# A minibinder for biotin carboxyl carrier protein

The binder covered a surface of strands and loops, with hydrophobic side chains among charged ones, on the biotin carboxyl carrier protein of acetyl-CoA carboxylase from Myxococcia. All structures and outcomes here are a model's predictions, plausible but untested by experiment.

Target sequence: MTRMSARRVVLRALPRDGGASDLLATTVGVFAPAVTEGELVSAGQVVGTIDVLGVLRELTVPPGVAGRVTECAGGGRLRVPVEYGEALLVVSTTSMGDVAEETSSVSGDAQGALAFVAPMSGRFYSRPSPTEPPFVAPGDTVQTGQTVGLLEVMKTFNRLVYQGDGLPRQAKVERIVPAEGADVVRGDAILLLAPSP

Starting binder: SQIEDEIELLAEPAMHIIDVLLEKMDQLRGAGPGRRRRLIREMNSIVDLGRRTTKWLGKLLRENPNGPNVEEDFRLIARFRRVEREFERLQ

A model of the two together, with the target as the first chain:
């Protein structure tokens, strides 16, 4: 007999004094956070999972809640046993008005994000050498033809050149995704990009 | 409602916990001493989870006595307690 609930479940918000809200577990299990302290979150966004003996549910921010994560259960641990009603996150609602004024179009899934991806598998380096600055940094504008990193393939260093069908001629770098020296596979995101005004 | 949704979110794990415990009790019947000890440790942990889950389920059912599935959910709690007693006898 299956009495299945939805793959996504909504956390329960409990207001705190001072304009923050606790986001409470609505069941039992092992919590795995998908957000970190300092991150902005919004209603409907998936912020982690809860695992009950191999059955996983995605946890979402309830309606009417948005703001900055100020606390996360487990103190940075990847998996945290939690009890019904335990606070999983604390979200500061004092910045809710500021967040809404700055970004009225909130995309919790971020599926429209523009990305420069690895053209092949290899080991990624963001800088020409350990003592030199990175080719690009978050906040920089990149243009077609610009070197944005190195990819070591079979002991040969290849320049990662910003180019590709579907990429704009220039874009703003939001984030460098892989860690320095990390292995990547073809198709992995290297740079997350924003459209340039 | 919120309380009705949370009742479902506790009842579903309780059913899953029962199924897992029954499966492991079947495995226990065929287990040698080392595997038996490991299974018993695992099952004790799962029983503790079941106790907490059914405790909260029962509390929410009493707070929402006219909700859907109330009788079925009380029977679920009773079923868990029966499974718990069977496991105790195997130890």
């Amino acid at each position: 007999m299956t009495r299945m609930s939805a793959r996504r479940v909504v956390l329960r918000a409990l207001p705190r004094d001072g304009g923050a809200s606790d986001l409470l577990a609505t069941t039992v299990g092992v919590f795995a956070p998908a957000v970190t302290e300092g991150e902005l979150v919004s209603a409907g966004q998936v912020v982690g999972t809860i695992d009950v003996l191999g059955v996983l549910r995605e946890l979402t921010v309830p309606p009417g809640v948005a703001g900055r994560v100020t606390e996360c259960a487990g103190g940075g641990r990847l998996r945290v046993p939690v009890e019904y009603g335990e606070a999983l996150l604390v979200v500061s609602t004092t910045s809710m008005g500021d967040v809404a004024e700055e970004t009225s179009s909130v995309s919790g899934d971020a599926q429209g994000a523009l990305a420069f991806v690895a053209p092949m598998s290899g080991r990624f380096y963001s800088r020409p050498s350990p003592t030199e600055p990175p080719f690009v940094a978050p906040g920089d504008t990149v243009q077609t033809g610009q070197t944005v990193g190195l990819l070591e393939v079979m002991k040969t260093f290849n320049r990662l050149v910003y180019q590709g069908d579907g990429l704009p001629r220039q874009a703003k770098v939001e984030r460098i995704v892989p860690a320095e020296g990390a292995d990547v596979v073809r198709g992995d995101a290297i740079l997350l990009l924003a459209p340039s005004p | 409602s919120q309380i009705e949704d949370e009742i479902e979110l506790l009842a579903e794990p309780a059913m899953h916990i029962i199924d897992v415990l029954l499966e492991k009790m079947d495995q226990l019947r065929g287990a040698g001493p080392g595997r038996r000890r490991r299974l018993i440790r695992e099952m004790n942990s799962i029983v503790d989870l079941g106790r907490r889950t059914t405790k909260w389920l029962g509390k929410l059912l009493r707070e929402n006595p006219n909700g859907p599935n109330v009788e079925e959910d009380f029977r679920l709690i009773a079923r868990f307690r029966r499974v718990e007693r069977e496991f105790e006898r195997l130890q």

The 91-residue binder made most of its contacts through helix 1. Helix 2 rested against target V28, L53, E83 and Y84, and helix 3 reached target R3. All mutations were in the binder.

## 1. Positions 6 and 11

Changing E to L at position 6 and A to R at position 11 was predicted to be very harmful. Leucine could not reproduce E6's salt bridge to target R12 or hydrogen bond to target Y84. The mutant could not be placed reliably, leaving the cause uncertain.

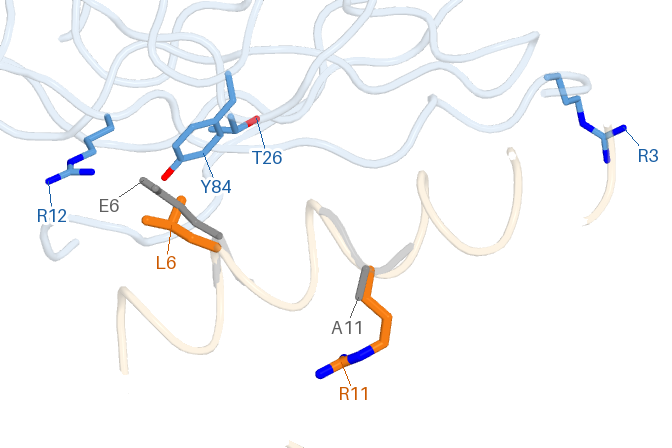
Binder L6 and R11 with target R3, R12, T26 and Y84 (old side chains gray, new orange, target blue). Dashes in these pictures mark polar contacts in a single prediction; only those that persist from model to model count as bonds in the text.

## 2. Positions 2 and 9

With Q to M at position 2 and L to I at position 9, the mutant was far inferior by the score. Position 2 let go of target R12, while I9 still touched target V9 and T27 but lacked the backbone hydrogen bond to the latter.

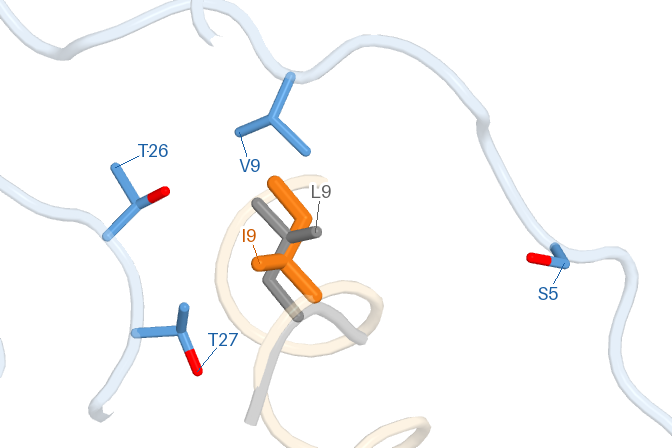
L to I at position 9, with target V9, T26 and T27.

## 3. Positions 23 and 30

Changing E to I at position 23 and G to R at position 30 was predicted to be helpful. Unlike the glutamate, I23 nestled against target M120, V153, T156 and N158, plausibly burying more nonpolar surface. Position 30 made no lasting contact before or after. Both mutations were carried forward.

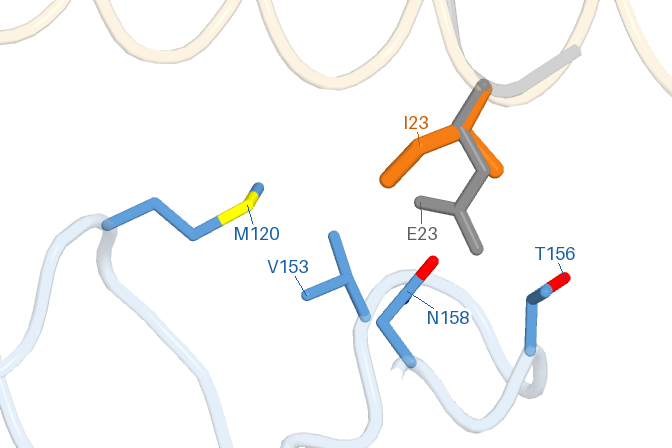
E to I at position 23, with target M120, V153, T156 and N158, the old binder overlaid on the new pose.

## 4. Positions 8 and 52

E to K at position 8 with R to A at position 52 was far inferior by the score to the best design so far. Salt bridges from binder E8 to target R3 and binder R52 to target E83 disappeared, and the lysine may have repelled target R3.

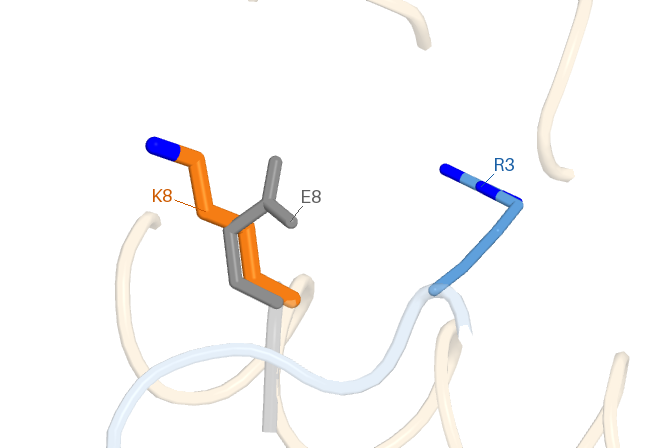
E to K at position 8, with target R3.

## 5. Positions 10 and 12

Mutating L to K at position 10 and E to S at position 12 was predicted to do great harm. Binder L10 had lain against target Y84, and E12 had paired with target R57. No dependable pose emerged, perhaps because lysine brought charge into a nonpolar contact or serine lost the pairing.

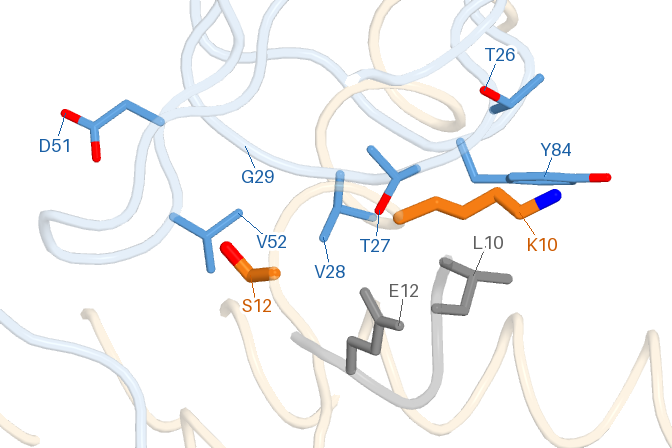
Binder K10 and S12 overlaid on the earlier pose, with target T27, V28, V52 and Y84.

## 6. Positions 10 and 72

L to I at position 10 plus E to D at position 72 was inferior by the score. I10 touched target T27 and Y84, while position 72 lost its marginal contact with target R3. Binder E6 stopped packing against target T26 and Y84, suggesting that altered branching disturbed its neighbours.

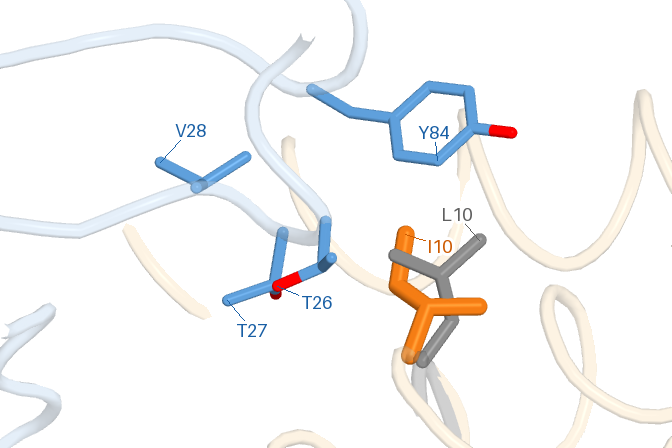
L to I at position 10, with target T27 and Y84.

## 7. Positions 19 and 56

Together, D to K at position 19 and W to H at position 56 were predicted to be strongly harmful. The charge reversal removed a salt bridge to target R186 and contact with target M120. The smaller H56 stayed against target Y84 and hydrogen-bonded to target E83, apparently without compensating.

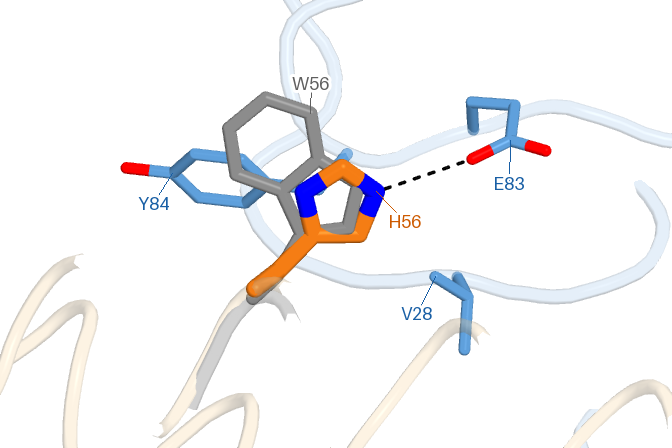
W to H at position 56, with target V28, E83 and Y84.

## 8. Positions 23 and 46

The mutant with I to H at position 23 and I to A at position 46 was much inferior by the score. H23 left the patch around target V153, and A46 only grazed target L53. Either loss of hydrophobic packing could have mattered.

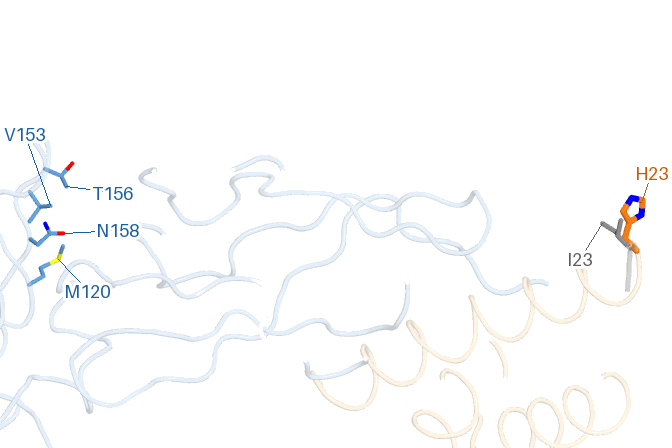
I to H at position 23, with target M120, V153, T156 and N158.

## 9. Positions 8 and 19

Exchanging E to D at position 8 and D to E at position 19 was predicted to be harmful. D8 kept the salt bridge to target R3, but E19 lost target M120 and R186. Length, as well as charge, seemed to matter at position 19.

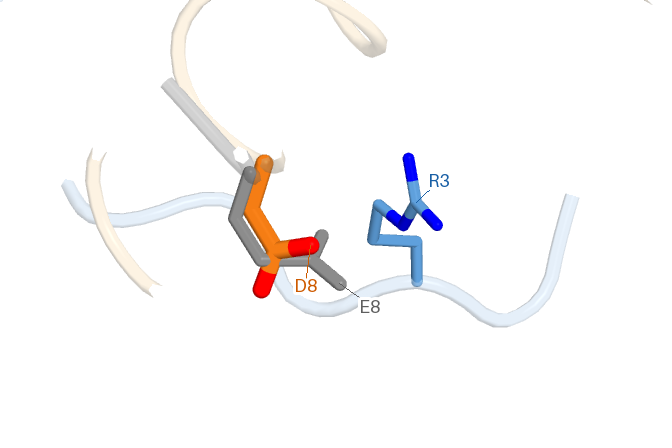
E to D at position 8, with target R3.

## 10. Positions 35 and 73

R to E at position 35 with D to N at position 73 was superior by the score, and both were kept. Position 35 remained off the interface, while position 73 traded a salt bridge to target R3 for a hydrogen bond. These contacts did not explain the gain.

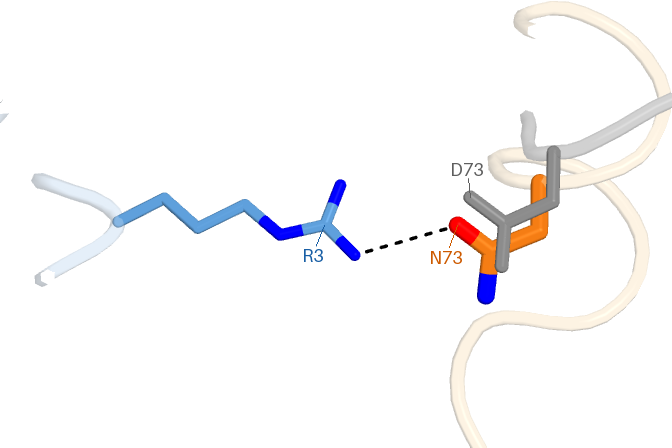
D to N at position 73, with target R3.

## 11. Positions 10 and 11

Introducing L to P at position 10 and A to K at position 11 was predicted to be very harmful. L10 had touched target T27 and Y84, whereas A11 only brushed target R3. The mutant's placement was uncertain; proline may have distorted helix 1.

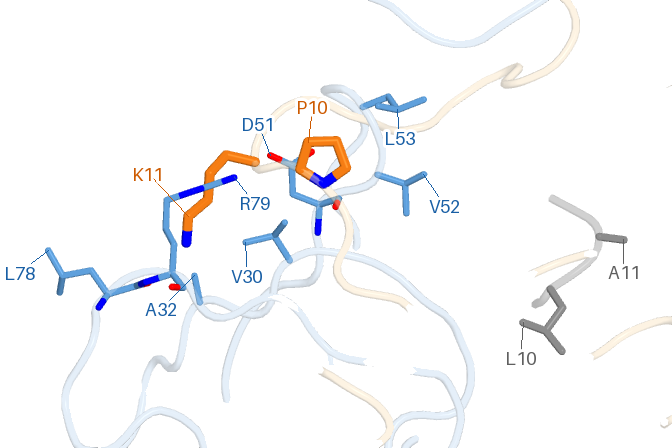
Binder P10 and K11 overlaid on the earlier pose, with target V30, D51, V52 and L53.

## 12. Positions 15 and 60

M to L at position 15 and L to E at position 60 left the mutant far inferior by the score. L15 retained target R3 but lost target R186. E60 added a hydrogen bond to target Y84, yet binder E6 lost its packing there, so the added charge may have unsettled this region.

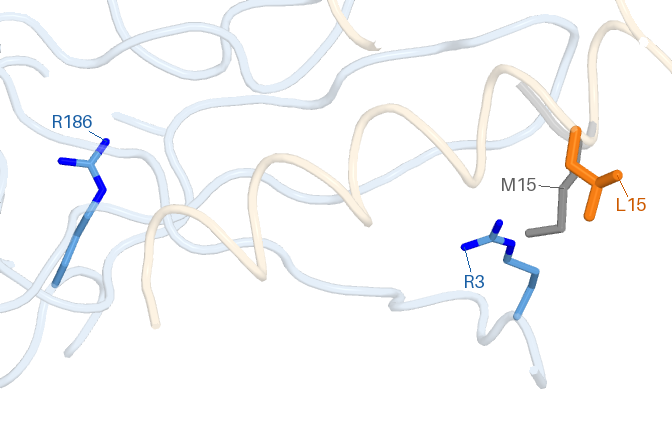
M to L at position 15, with target R3 and R186.

## 13. Positions 12 and 23

Combining E to Y at position 12 with I to E at position 23 was predicted to be highly harmful. Y12 met target R3 and M4 but gave up the salt bridge to target R57. Glutamate at position 23 again made no stable contact, consistent with a nonpolar preference there.

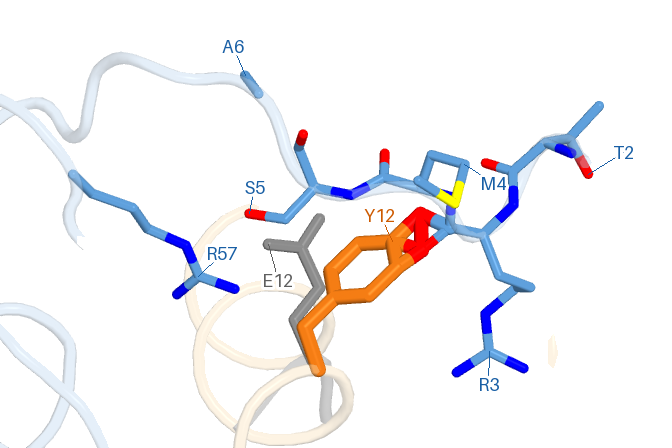
E to Y at position 12, with target R3, M4 and R57.

## 14. Positions 16 and 72

H to V at position 16 with E to V at position 72 was much inferior by the score. H16 had touched target V52, L53, V55 and S121 and hydrogen-bonded to the target L53 backbone; the shorter, nonpolar valine reached only target V55. Position 72 lost a salt bridge to target R3.

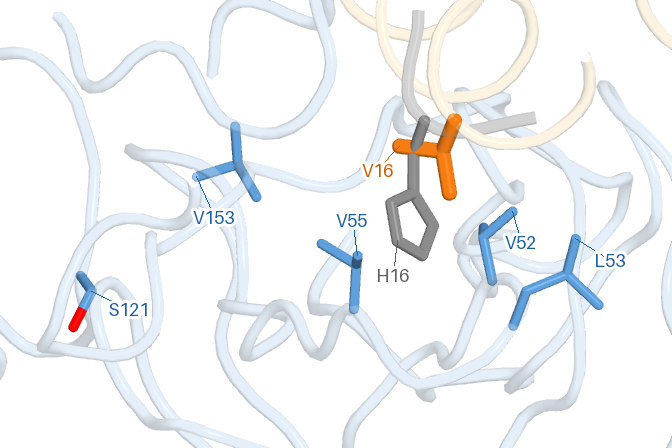
H to V at position 16, with target V52, L53, V55 and S121.

## 15. Positions 12 and 16

For E to M at position 12 and H to V at position 16, the predicted harm was large. No trustworthy pose was found, plausibly because neither replacement could supply the old polar bonds to target R57 and the target L53 backbone.

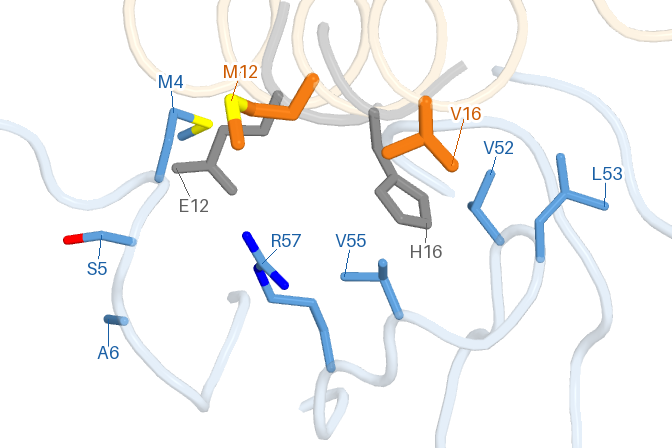
Binder M12 and V16, with target L53, V55 and R57.

## 16. Positions 9 and 13

Changing L to F at position 9 and P to N at position 13 was predicted to be helpful, and both were kept. L9 had packed against target V9 and T26; the larger ring lay against target V9, T27 and R57. N13 kept target V52, left target V28 and hydrogen-bonded to target T27. Removing proline may also have steadied the helix, but neither mutation was tested alone.

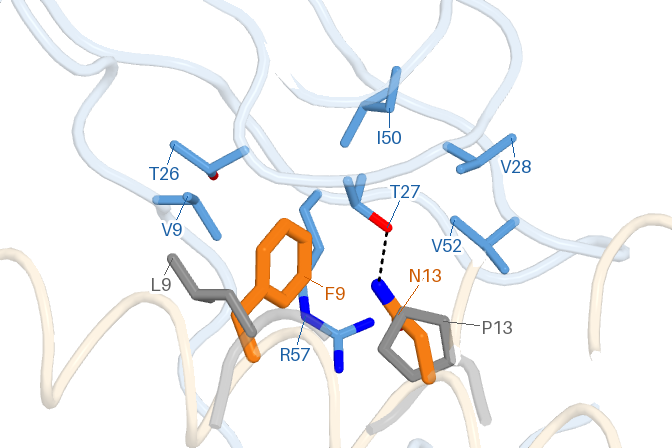
Binder F9 and N13, with target V9, T27, V52 and R57.

## What this target wants from a binder

Mutant 16 was the best overall, far superior to the start by the score. It carried F9, N13, I23, R30, E35 and N73.

Final binder: SQIEDEIEFLAENAMHIIDVLLIKMDQLRRAGPGERRRLIREMNSIVDLGRRTTKWLGKLLRENPNGPNVEENFRLIARFRRVEREFERLQ

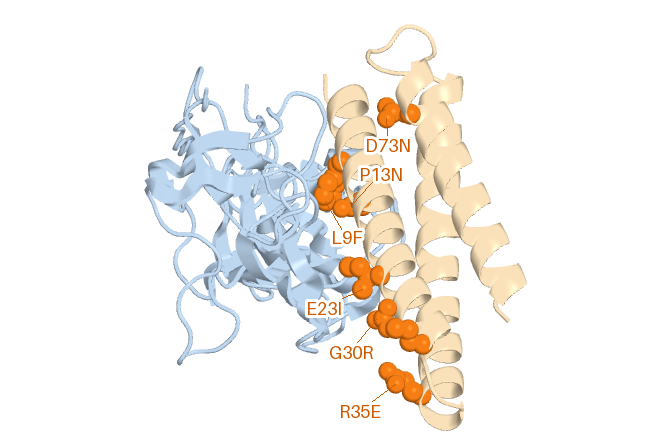
The final complex, with the target pale blue, the binder pale orange and mutated side chains as orange spheres.

Because mutations came in pairs, preferences at single positions remained inferences. On binder helix 1, the predictions favored an aromatic ring at position 9, leucine at 10, methionine at 15 and a hydrophobic side chain at 23, facing target M120 and V153. They favored hydrogen bonds from binder N13 and H16, and acidic binder residues E6, E8, E12 and D19 opposite target R12, R3, R57 and R186, respectively. On helix 2, they favored bulky nonpolar residues at 46, 56 and 60 against target L53 and Y84, and arginine at 52 beside target E83.

The predictions argued against reversing those charges, lengthening binder D19, shrinking H16, making position 23 polar, placing isoleucine at 9 or 10, or putting lysine or proline at 10.